# Designing a minibinder for a Zn-finger containing NTP pyrophosphohydrolase from Hyphomicrobiales

Target sequence: MHCPTVPKAFVYLTRGERDLLLVSHPMHPEAGLQVPAGTVEPGEDPEEAARRELPEESGLSAFRIERYLGEHTYDMRPFGREQVHRRFFFHAVLIGEAPERWRHEERHAGPAPIPLEFFWWDLGAGRPDLIAGHGKMLRHLLDG

Starting binder: MTLRERHQAVAKIFVRKVANGEIPGLDEAARKIREKYNARGEYELAAYSVAEVKFVLNIIASQ

Computed backbone of the complex, before any changes:
């Protein structure tokens, strides 16, 4: 059976030397820790998607894409979706200010938005345990 | 512990097992949850736990 490939952009947003932006779902903490990500739309390349998705999910607008870290294919069939995600990972750097912790709601087609909560993780304290392969390219960020 | 607290705790365990590859996927997680809790007569806990696992795996997959 054919399993469609869905392109996704993933962003490792850093602040200063060692802070990494993480995302949680406060209403569903069992979803674990993630990084900002979203689907690459038709006519959009992955870097354009990373530039669009980060503000849409987090509300942050003052950042620059620093570099492309690579791609990784992740099988979503264990999650009940007949698709494979082709994930493109980017390092971005915060230019302006951001709170230490804040909530932002994604707009959805459904009846209620799902709150997201954003906070900074000190990479000097260790690599975070991110769910579903979200941390796959962190060593490429840290290696330089 | 409330029923909600209980089924979220069960879901946390099984969501992690699916996401880390210890369990092959949603169907096997559902089977294991039902097997464990239905044998104890905890049918409501089993059903709510399976529904929460499905919901949370979909949240994760939506990113």
């Amino acid at each position: 059976m054919h399993c469609p490939t869905v392109p996704k952009a993933f962003v490792y947003l850093t602040r200063g030397e060692r802070d990494l932006l993480l995302v949680s779902h406060p209403m569903h903490p069992e979803a674990g820790l993630q990084v900002p990500a979203g689907t690459v739309e038709p006519g959009e390349d992955p870097e354009e998607a990373a530039r669009r998705e980060l503000p849409e999910e987090s509300g942050l607008s003052a950042f620059r894409i620093e570099r492309y870290l690579g791609e990784h294919t992740y099988d979503m069939r264990p999650f009940g979706r007949e698709q494979v995600h082709r994930r493109f990972f980017f390092h971005a750097v915060l230019i302006g200010e951001a709170p230490e912790r804040w909530r932002h709601e994604e707009r959805h087609a459904g009846p209620a938005p799902i709150p997201l909560e954003f906070f900074w993780w000190d990479l000097g304290a260790g690599r975070p345990d991110l769910i579903a392969g979200h941390g796959k390219m962190l060593r490429h960020l840290l290696d330089g | 512990m409330t029923l909600r607290e209980r089924h979220q705790a069960v879901a946390k365990i099984f969501v992690r097992k699916v996401a880390n590859g210890e369990i092959p996927g949603l169907d096997e997680a559902a089977r294991k949850i039902r097997e464990k809790y239905n044998a104890r007569g905890e049918y409501e806990l089993a059903a709510y736990s399976v529904a929460e696992v499905k919901f949370v795996l979909n949240i994760i997959a939506s990113q």

All structures and binding effects here are model predictions, and experiments might show something different.

## The binder's tail and first helix

The first candidate is Ala11Ser+Asn58Ser. Binder Ala11, in helix 1, grazes target Glu30, while Asn58, in helix 3, hydrogen-bonds to target Arg81. When introduced into this binder, the pair has essentially no predicted effect on binding, and the starting design remains the baseline. Ser11 still grazes Glu30, and both Ser58 and binder Ser62 lack hydrogen bonds to Arg81, suggesting that these bonds are dispensable.

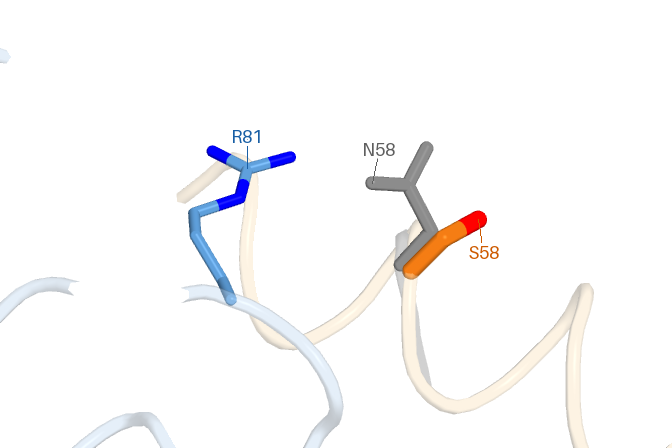
Asn58Ser beside target Arg81, with the old side chain gray, the new one orange and target residues blue. Dashes in these pictures mark polar contacts in a single prediction; the text follows the consensus of the predictions, so the two can differ.

Ala61Asn+Ser62Gln alters the end of helix 3. Ala61 packs against target Arg81 and bonds to it through the backbone; Ser62 hydrogen-bonds to target Lys8 and Arg81. This variant is predicted to be less able to bind. Asn61 gains bonds to target Lys8, Arg87 and His134, but Gln62 loses serine's bonds and binder Ala19 leaves target Phe79. The new polar contacts apparently cannot repay these losses.

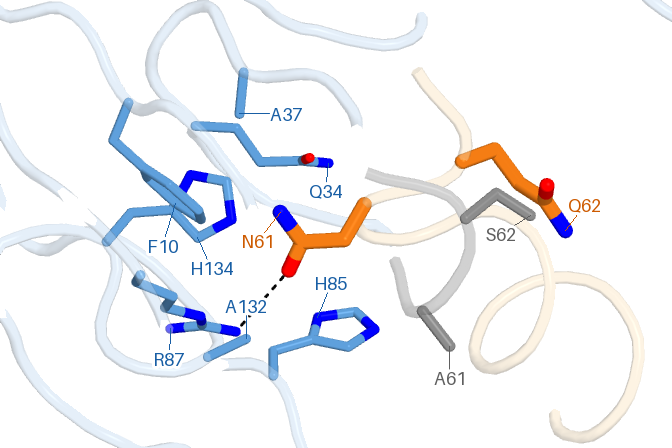
Ala61Asn+Ser62Gln near target Gln34, Arg87 and His134, with the old binder laid onto the new pose.

Next is Gln8Glu+Lys12Arg+Arg16Tyr+Asn58Thr. In helix 1, Gln8 brushes target Met27 and Glu30, Lys12 rests on Glu30, and Arg16 skims target Asp129; Asn58 bonds to target Arg81. Introducing these mutations lowers predicted affinity. Arg12 stays on Glu30 and Tyr16 packs against target Gly32 and Ile131, but Thr58 disengages. Glu8 brings a negative charge close to Glu30, so repulsion may contribute.

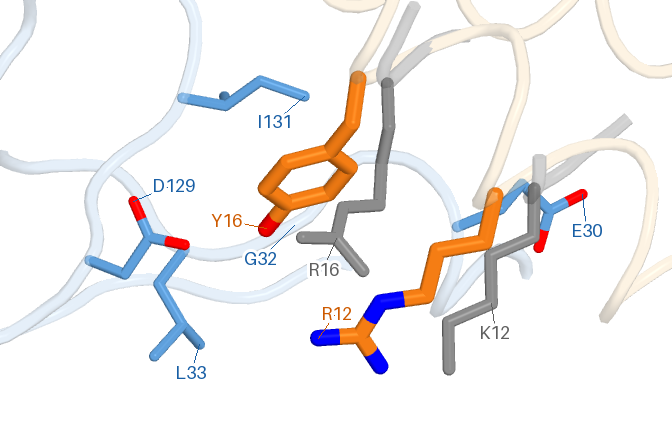
Arg16Tyr and Lys12Arg with target Glu30, Gly32, Asp129 and Ile131.

## Around target Phe79 and His28

In the candidate Ala19Asp+Pro24Lys+Ser49Ala+Phe55Ile, the original Ala19 of helix 1 packs on target Phe79 and Ile131, its backbone bonding to target Tyr74. Loop residue Pro24 grazes target Pro78. In helix 3, Ser49 has no lasting contact and Phe55 leans on target His28. Together, the mutations improve predicted binding and become the baseline.

Asp19 retains the packing and hydrogen-bonds to the backbone of target Ala132, though the Tyr74 bond is gone. Binder Val18 and Ala61 now reach Phe79, while the other substituted positions keep their contacts much as before. A carboxylate is a good partner for a backbone NH, making Asp19 a plausible contributor, although its effect is not isolated.

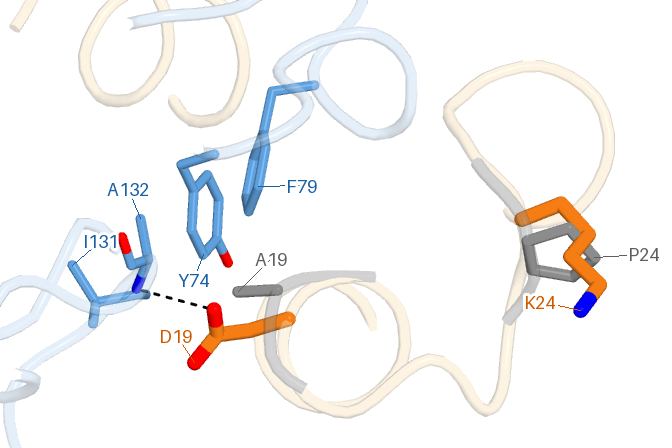
Ala19Asp and Pro24Lys with target Tyr74, Phe79, Ile131 and Ala132.

Ile59Phe+Gln63Ile changes a helix 3 residue lying on target His25 and His28, and the terminal residue, which touches target His134 and bonds through its backbone to target Lys8. The variant is expected to bind about equally well, so the baseline stands. Phe59 spreads over target Ser24, His25, Ala31, Ile114 and Leu116, and Ile63 meets target Gln34. Lost packing on His28, His134 and target Phe79 may offset these gains.

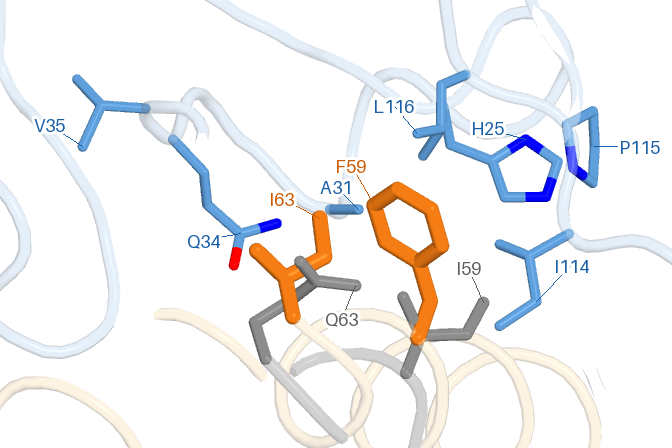
Gln63Ile and Ile59Phe with target His25, Ala31, Gln34, Ile114 and Leu116.

Leu57Phe+Asn58Gln enlarges neighbors in helix 3: Leu57 sits against target Phe79, and Asn58 bonds to target Arg81. Introducing the pair leaves predicted affinity about level, and it is not adopted. Phe57 still packs on Phe79, while Gln58 makes no lasting contact. The aromatic ring seems to offer little over leucine, and the Asn58 bond again looks expendable.

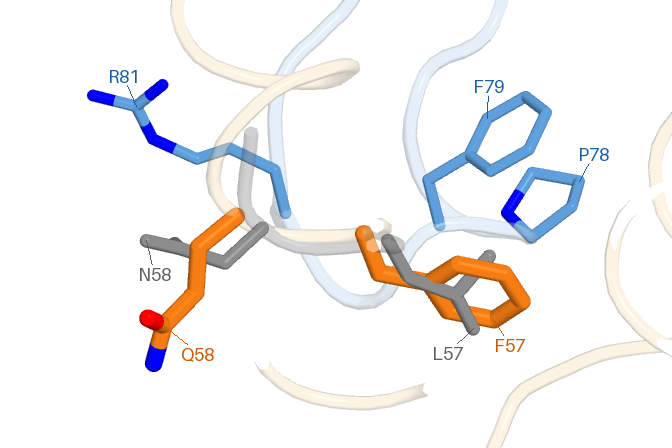
Leu57Phe+Asn58Gln with target Pro78, Phe79 and Arg81.

Arg40Gln+Leu57Ala shortens that same leucine on target Phe79 and replaces a helix 2 arginine that has no steady target contact. When introduced into the binder, these mutations strengthen predicted binding, and both join the baseline. Gln40 stays clear of the target, and Ala57 still touches Phe79. Binder Leu26 now packs on that ring as Ala61 leaves it, Asp19 bonds to target Tyr74, and binder Gln8 bonds to the backbone of target Met27. A smaller residue at 57 may let the helices settle more closely around Phe79.

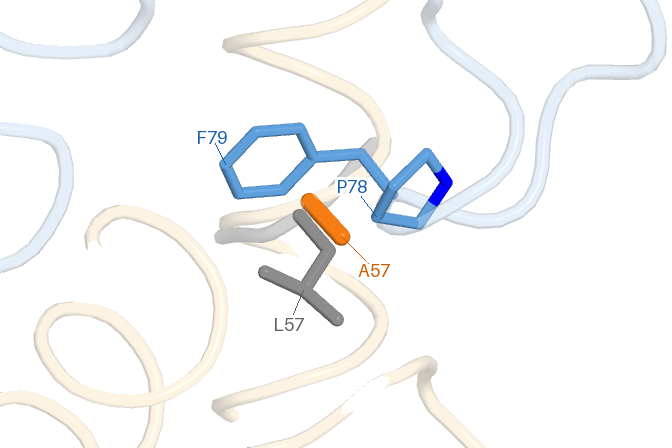
Leu57Ala with target Pro78 and Phe79.

Val15Phe+Asp19Ile+Lys24Ile+Ala57Val makes this region more hydrophobic. Val15 lightly touches target Glu30, Phe79 and Ile131; Asp19 bonds to target Tyr74 and Ala132; Lys24 grazes target Pro78; and Ala57 packs on Phe79. The variant is predicted to be far less able to bind. Phe15 and Ile19 both contact Phe79, but isoleucine cannot make aspartate's side-chain bonds. Ile24 disengages, Val57 only skims Phe79, and binder Leu26 leaves it. Crowding and lost polar anchoring are both plausible causes.

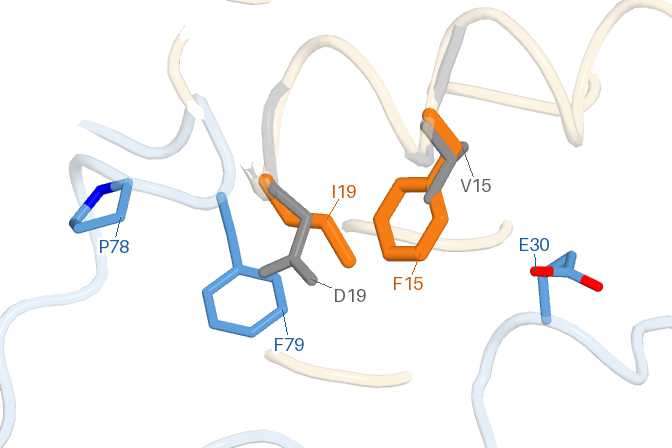
Asp19Ile and Val15Phe with target Glu30, Pro78 and Phe79, the old binder laid onto the new pose.

## Binder helices 2 and 3 and the target loops

The next candidate is Lys12Asn+Val15Met+Leu26Tyr+Ile60Thr. Lys12 rests on target Glu30, with Val15 brushing nearby. Leu26, in helix 2, covers target Phe79 and Gly80, while Ile60, in helix 3, spans target Ala31, Phe79 and Ile131. Introducing these mutations sharply lowers predicted affinity. Asn12 stays on Glu30, Met15 packs on Phe79, and Tyr26 adds a backbone bond to target Pro78. However, Thr60 retains only Phe79, and binder Asp19 loses Phe79 and target Tyr74. Threonine is probably too small and polar for this hydrophobic patch.

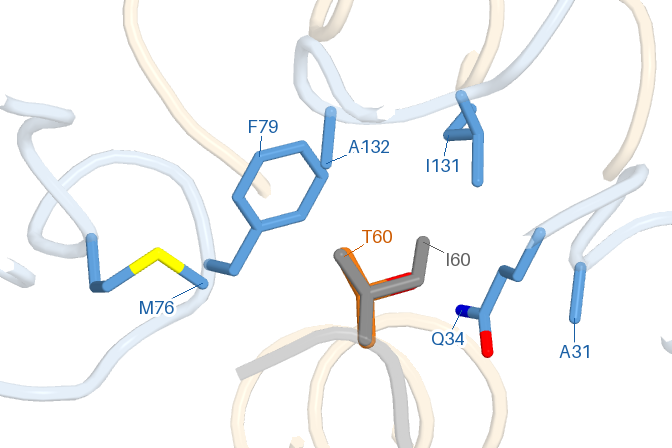
Ile60Thr with target Ala31, Phe79 and Ile131.

Ala57Leu+Ser62Lys restores leucine where alanine meets target Phe79 and replaces the serine bonded to target Lys8 and Arg81. When introduced into the baseline, the pair impairs predicted binding. Lys62 makes only glancing contacts. Leu57 packs on Phe79, but the contacts that binder Gln8, Asp19 and Leu26 gained alongside Ala57 disappear, supporting the idea that a small residue allows a closer fit.

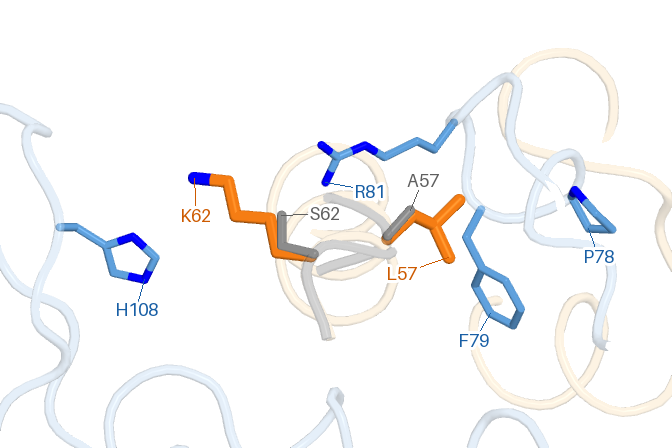
Ser62Lys and Ala57Leu with target Pro78, Phe79, Arg81 and His108.

Gln8Phe+Asp19Leu+Leu26Thr+Gln63Glu ranges across the interface. Gln8 bonds to target Met27, Asp19 to target Tyr74 and Ala132, and the Gln63 backbone to target Lys8; Leu26 covers target Phe79 and Gly80. This variant is expected to bind much more weakly. Glu63 gains a salt bridge to target Arg87 and a bond to target His134. Yet Phe8 and Leu19 pack without hydrogen bonding, Thr26 loses Gly80, and binder Ile60 leaves target Ala31. Better contacts at the tail evidently cannot compensate.

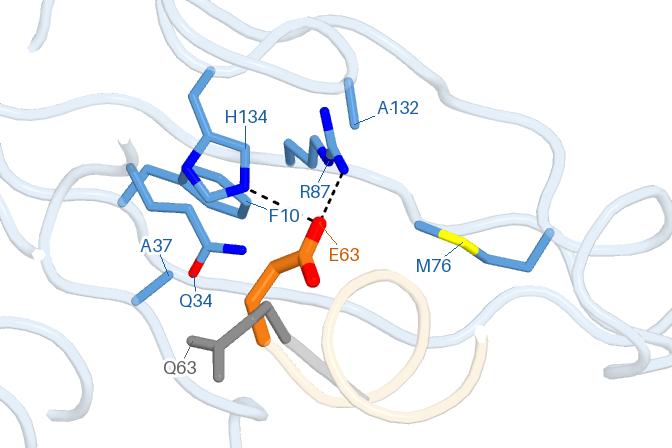
Gln63Glu with target Phe10, Arg87 and His134.

Now consider Gln8Val+Lys24Tyr+Ile60Trp+Ala61Gln. Gln8 bonds to target Met27, Lys24 grazes target Pro78, Ile60 lies among target Ala31, Phe79 and Ile131, and Ala61 sits against target Arg81. Introducing the set greatly reduces predicted affinity. Val8 loses the Met27 bond and Tyr24 disengages. Trp60 bonds to the Ala31 backbone and Gln61 to that of Phe79, but binder Asp19 leaves Phe79. The bulkier side chains may displace neighboring contacts.

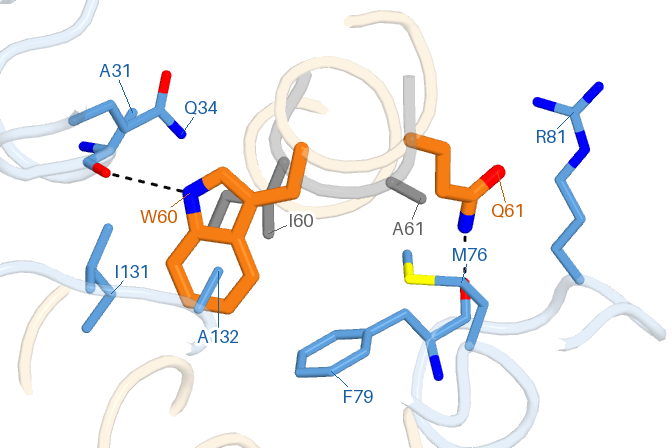
Ile60Trp and Ala61Gln with target Ala31, Met76, Phe79, Arg81 and Ile131.

In Leu26Phe+Ala47Lys+Ala49Val+Asn58Asp, the leucine being replaced covers target Phe79 and Gly80, the asparagine bonds to target Arg81, and neither helix 3 alanine has a steady target contact. Together, the mutations severely impair predicted binding. Phe26 trades Gly80 for a backbone bond to target Pro78, Asp58 merely grazes Arg81, and Lys47 and Val49 stay off the target. Binder Asp19 loses Phe79 and Ile60 loses target Ala31, suggesting a disturbed fit.

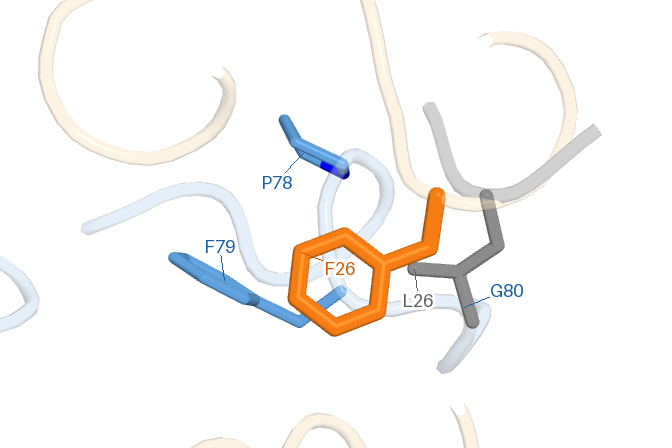
Leu26Phe with target Pro78, Phe79 and Gly80.

Leu26Trp+Ser62Glu again replaces the leucine on target Phe79 and Gly80, along with the serine bonded to target Lys8 and Arg81. The variant is modelled as less able to bind. Glu62 forms a salt bridge to Arg81, but Trp26 repeats the phenylalanine pattern: the bond to target Pro78 appears, while Gly80 and the same Asp19 and Ile60 contacts are lost. A large ring at 26 seems to shift the binder.

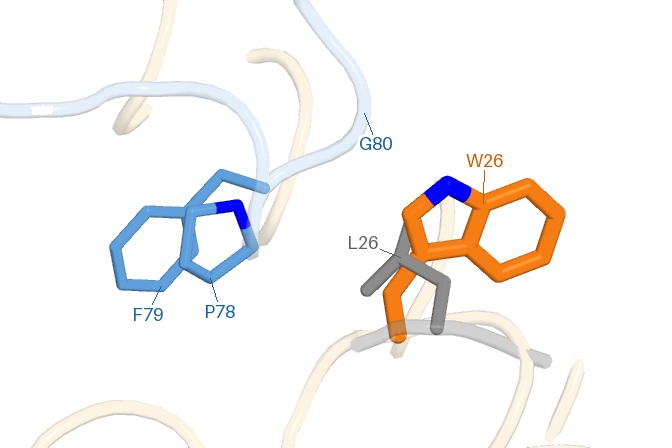
Leu26Trp with target Pro78, Phe79 and Gly80.

## Around target Ile131 and Lys8

Ile60Leu+Gln63Leu swaps the isoleucine on target Ala31, Phe79 and Ile131 for its isomer and changes the terminal residue, whose backbone bonds to target Lys8. Introducing the pair lowers predicted affinity. Leu63 keeps that bond and adds contacts with target Gln34 and His85, but Leu60 no longer reaches Ala31. Since Ile63 was tolerated earlier, the likelier cause is the different branching at 60.

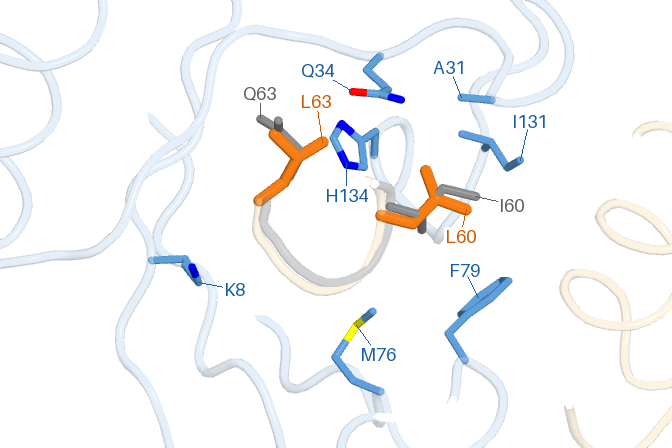
Gln63Leu and Ile60Leu with target Lys8, Ala31, Gln34, Phe79 and Ile131.

Val15Gly+Leu26Arg removes a side chain that brushes target Glu30, Phe79 and Ile131, and replaces the leucine covering Phe79 and target Gly80. When introduced into the binder, these mutations greatly weaken predicted binding. Arg26 makes only a backbone bond to target Pro78, binder Asp19 loses its packing on Phe79 and Ile131, and binder Lys12 leaves Glu30. Glycine may loosen helix 1, while charged arginine is a poor substitute for leucine's hydrophobic surface.

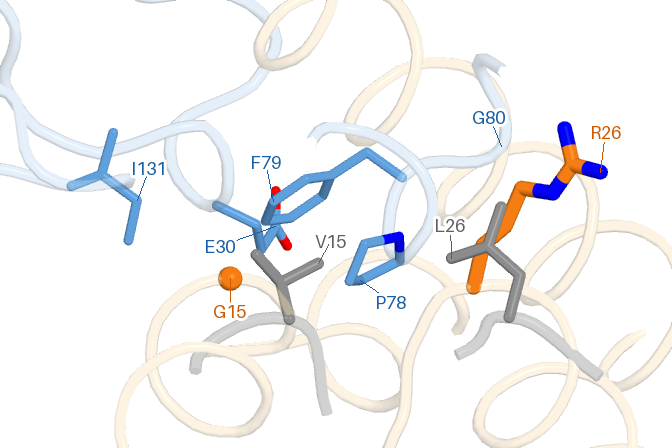
Leu26Arg and Val15Gly with target Glu30, Pro78, Phe79, Gly80 and Ile131.

His7Val+Ser62Lys combines a helix 1 position lacking steady target contact with the serine bonded to target Lys8 and Arg81. The variant is expected to bind about as well as the baseline, which is retained. Val7 stays off the target, and Lys62 keeps the backbone bond to Lys8 but loses Arg81. This tolerance points to Leu57 as the main liability in Ala57Leu+Ser62Lys.

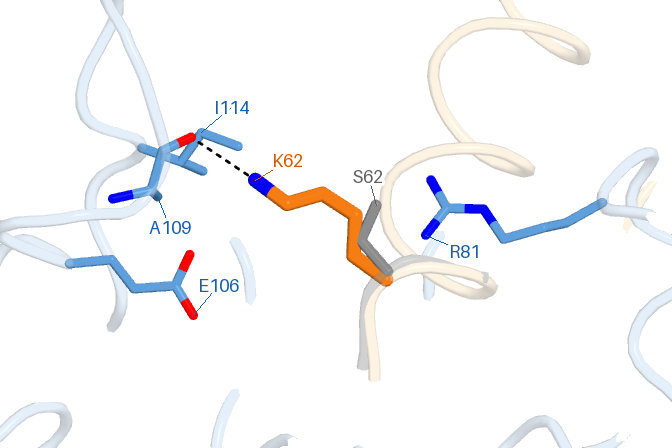
Ser62Lys with target Arg81, Glu106, Ala109 and Ile114.

## What this target wants from a binder

The best design carries Ala19Asp+Pro24Lys+Arg40Gln+Ser49Ala+Phe55Ile+Leu57Ala. It is predicted to bind far better than the starting design, and its interface is modelled with confidence.

Final binder: MTLRERHQAVAKIFVRKVDNGEIKGLDEAARKIREKYNAQGEYELAAYAVAEVKIVANIIASQ

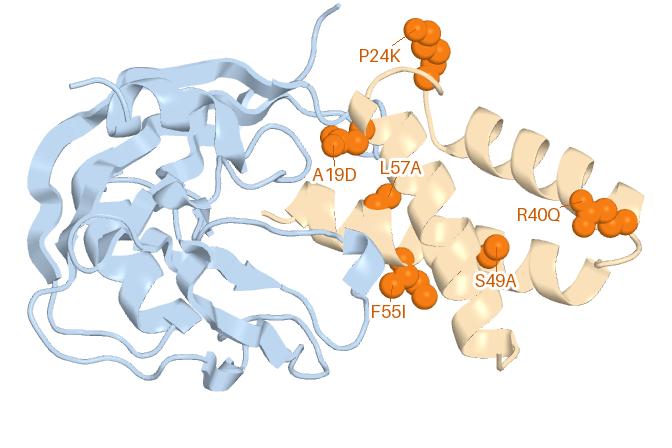
The final complex, with the target pale blue, the binder pale orange and side chains that differ from the start as orange spheres.

The predictions favor a close fit around target Phe79, formed by binder Val18, Asp19, Leu26, Ala57 and Ile60. They favor leucine at 26 to cover target Phe79 and Gly80, a small residue at 57, and isoleucine at 60 to bridge target Ala31, Phe79 and Ile131. Polar anchors complete the fit: Asp19 for target Tyr74 and Ala132, and Gln8 for target Met27. Because mutations came in groups, each preference is an inference.

Binder positions 58, 59, 62 and 63 appear more forgiving, and extra contacts at the tail bring no predicted gain. The predictions argue against hydrophobic replacements for Asp19, aromatic, polar or charged replacements for Leu26, changes to Ile60, larger residues at 57 or 61, and an acidic residue at 8 beside target Glu30. Above all, they disfavor new contacts that come at the expense of the packing around Phe79.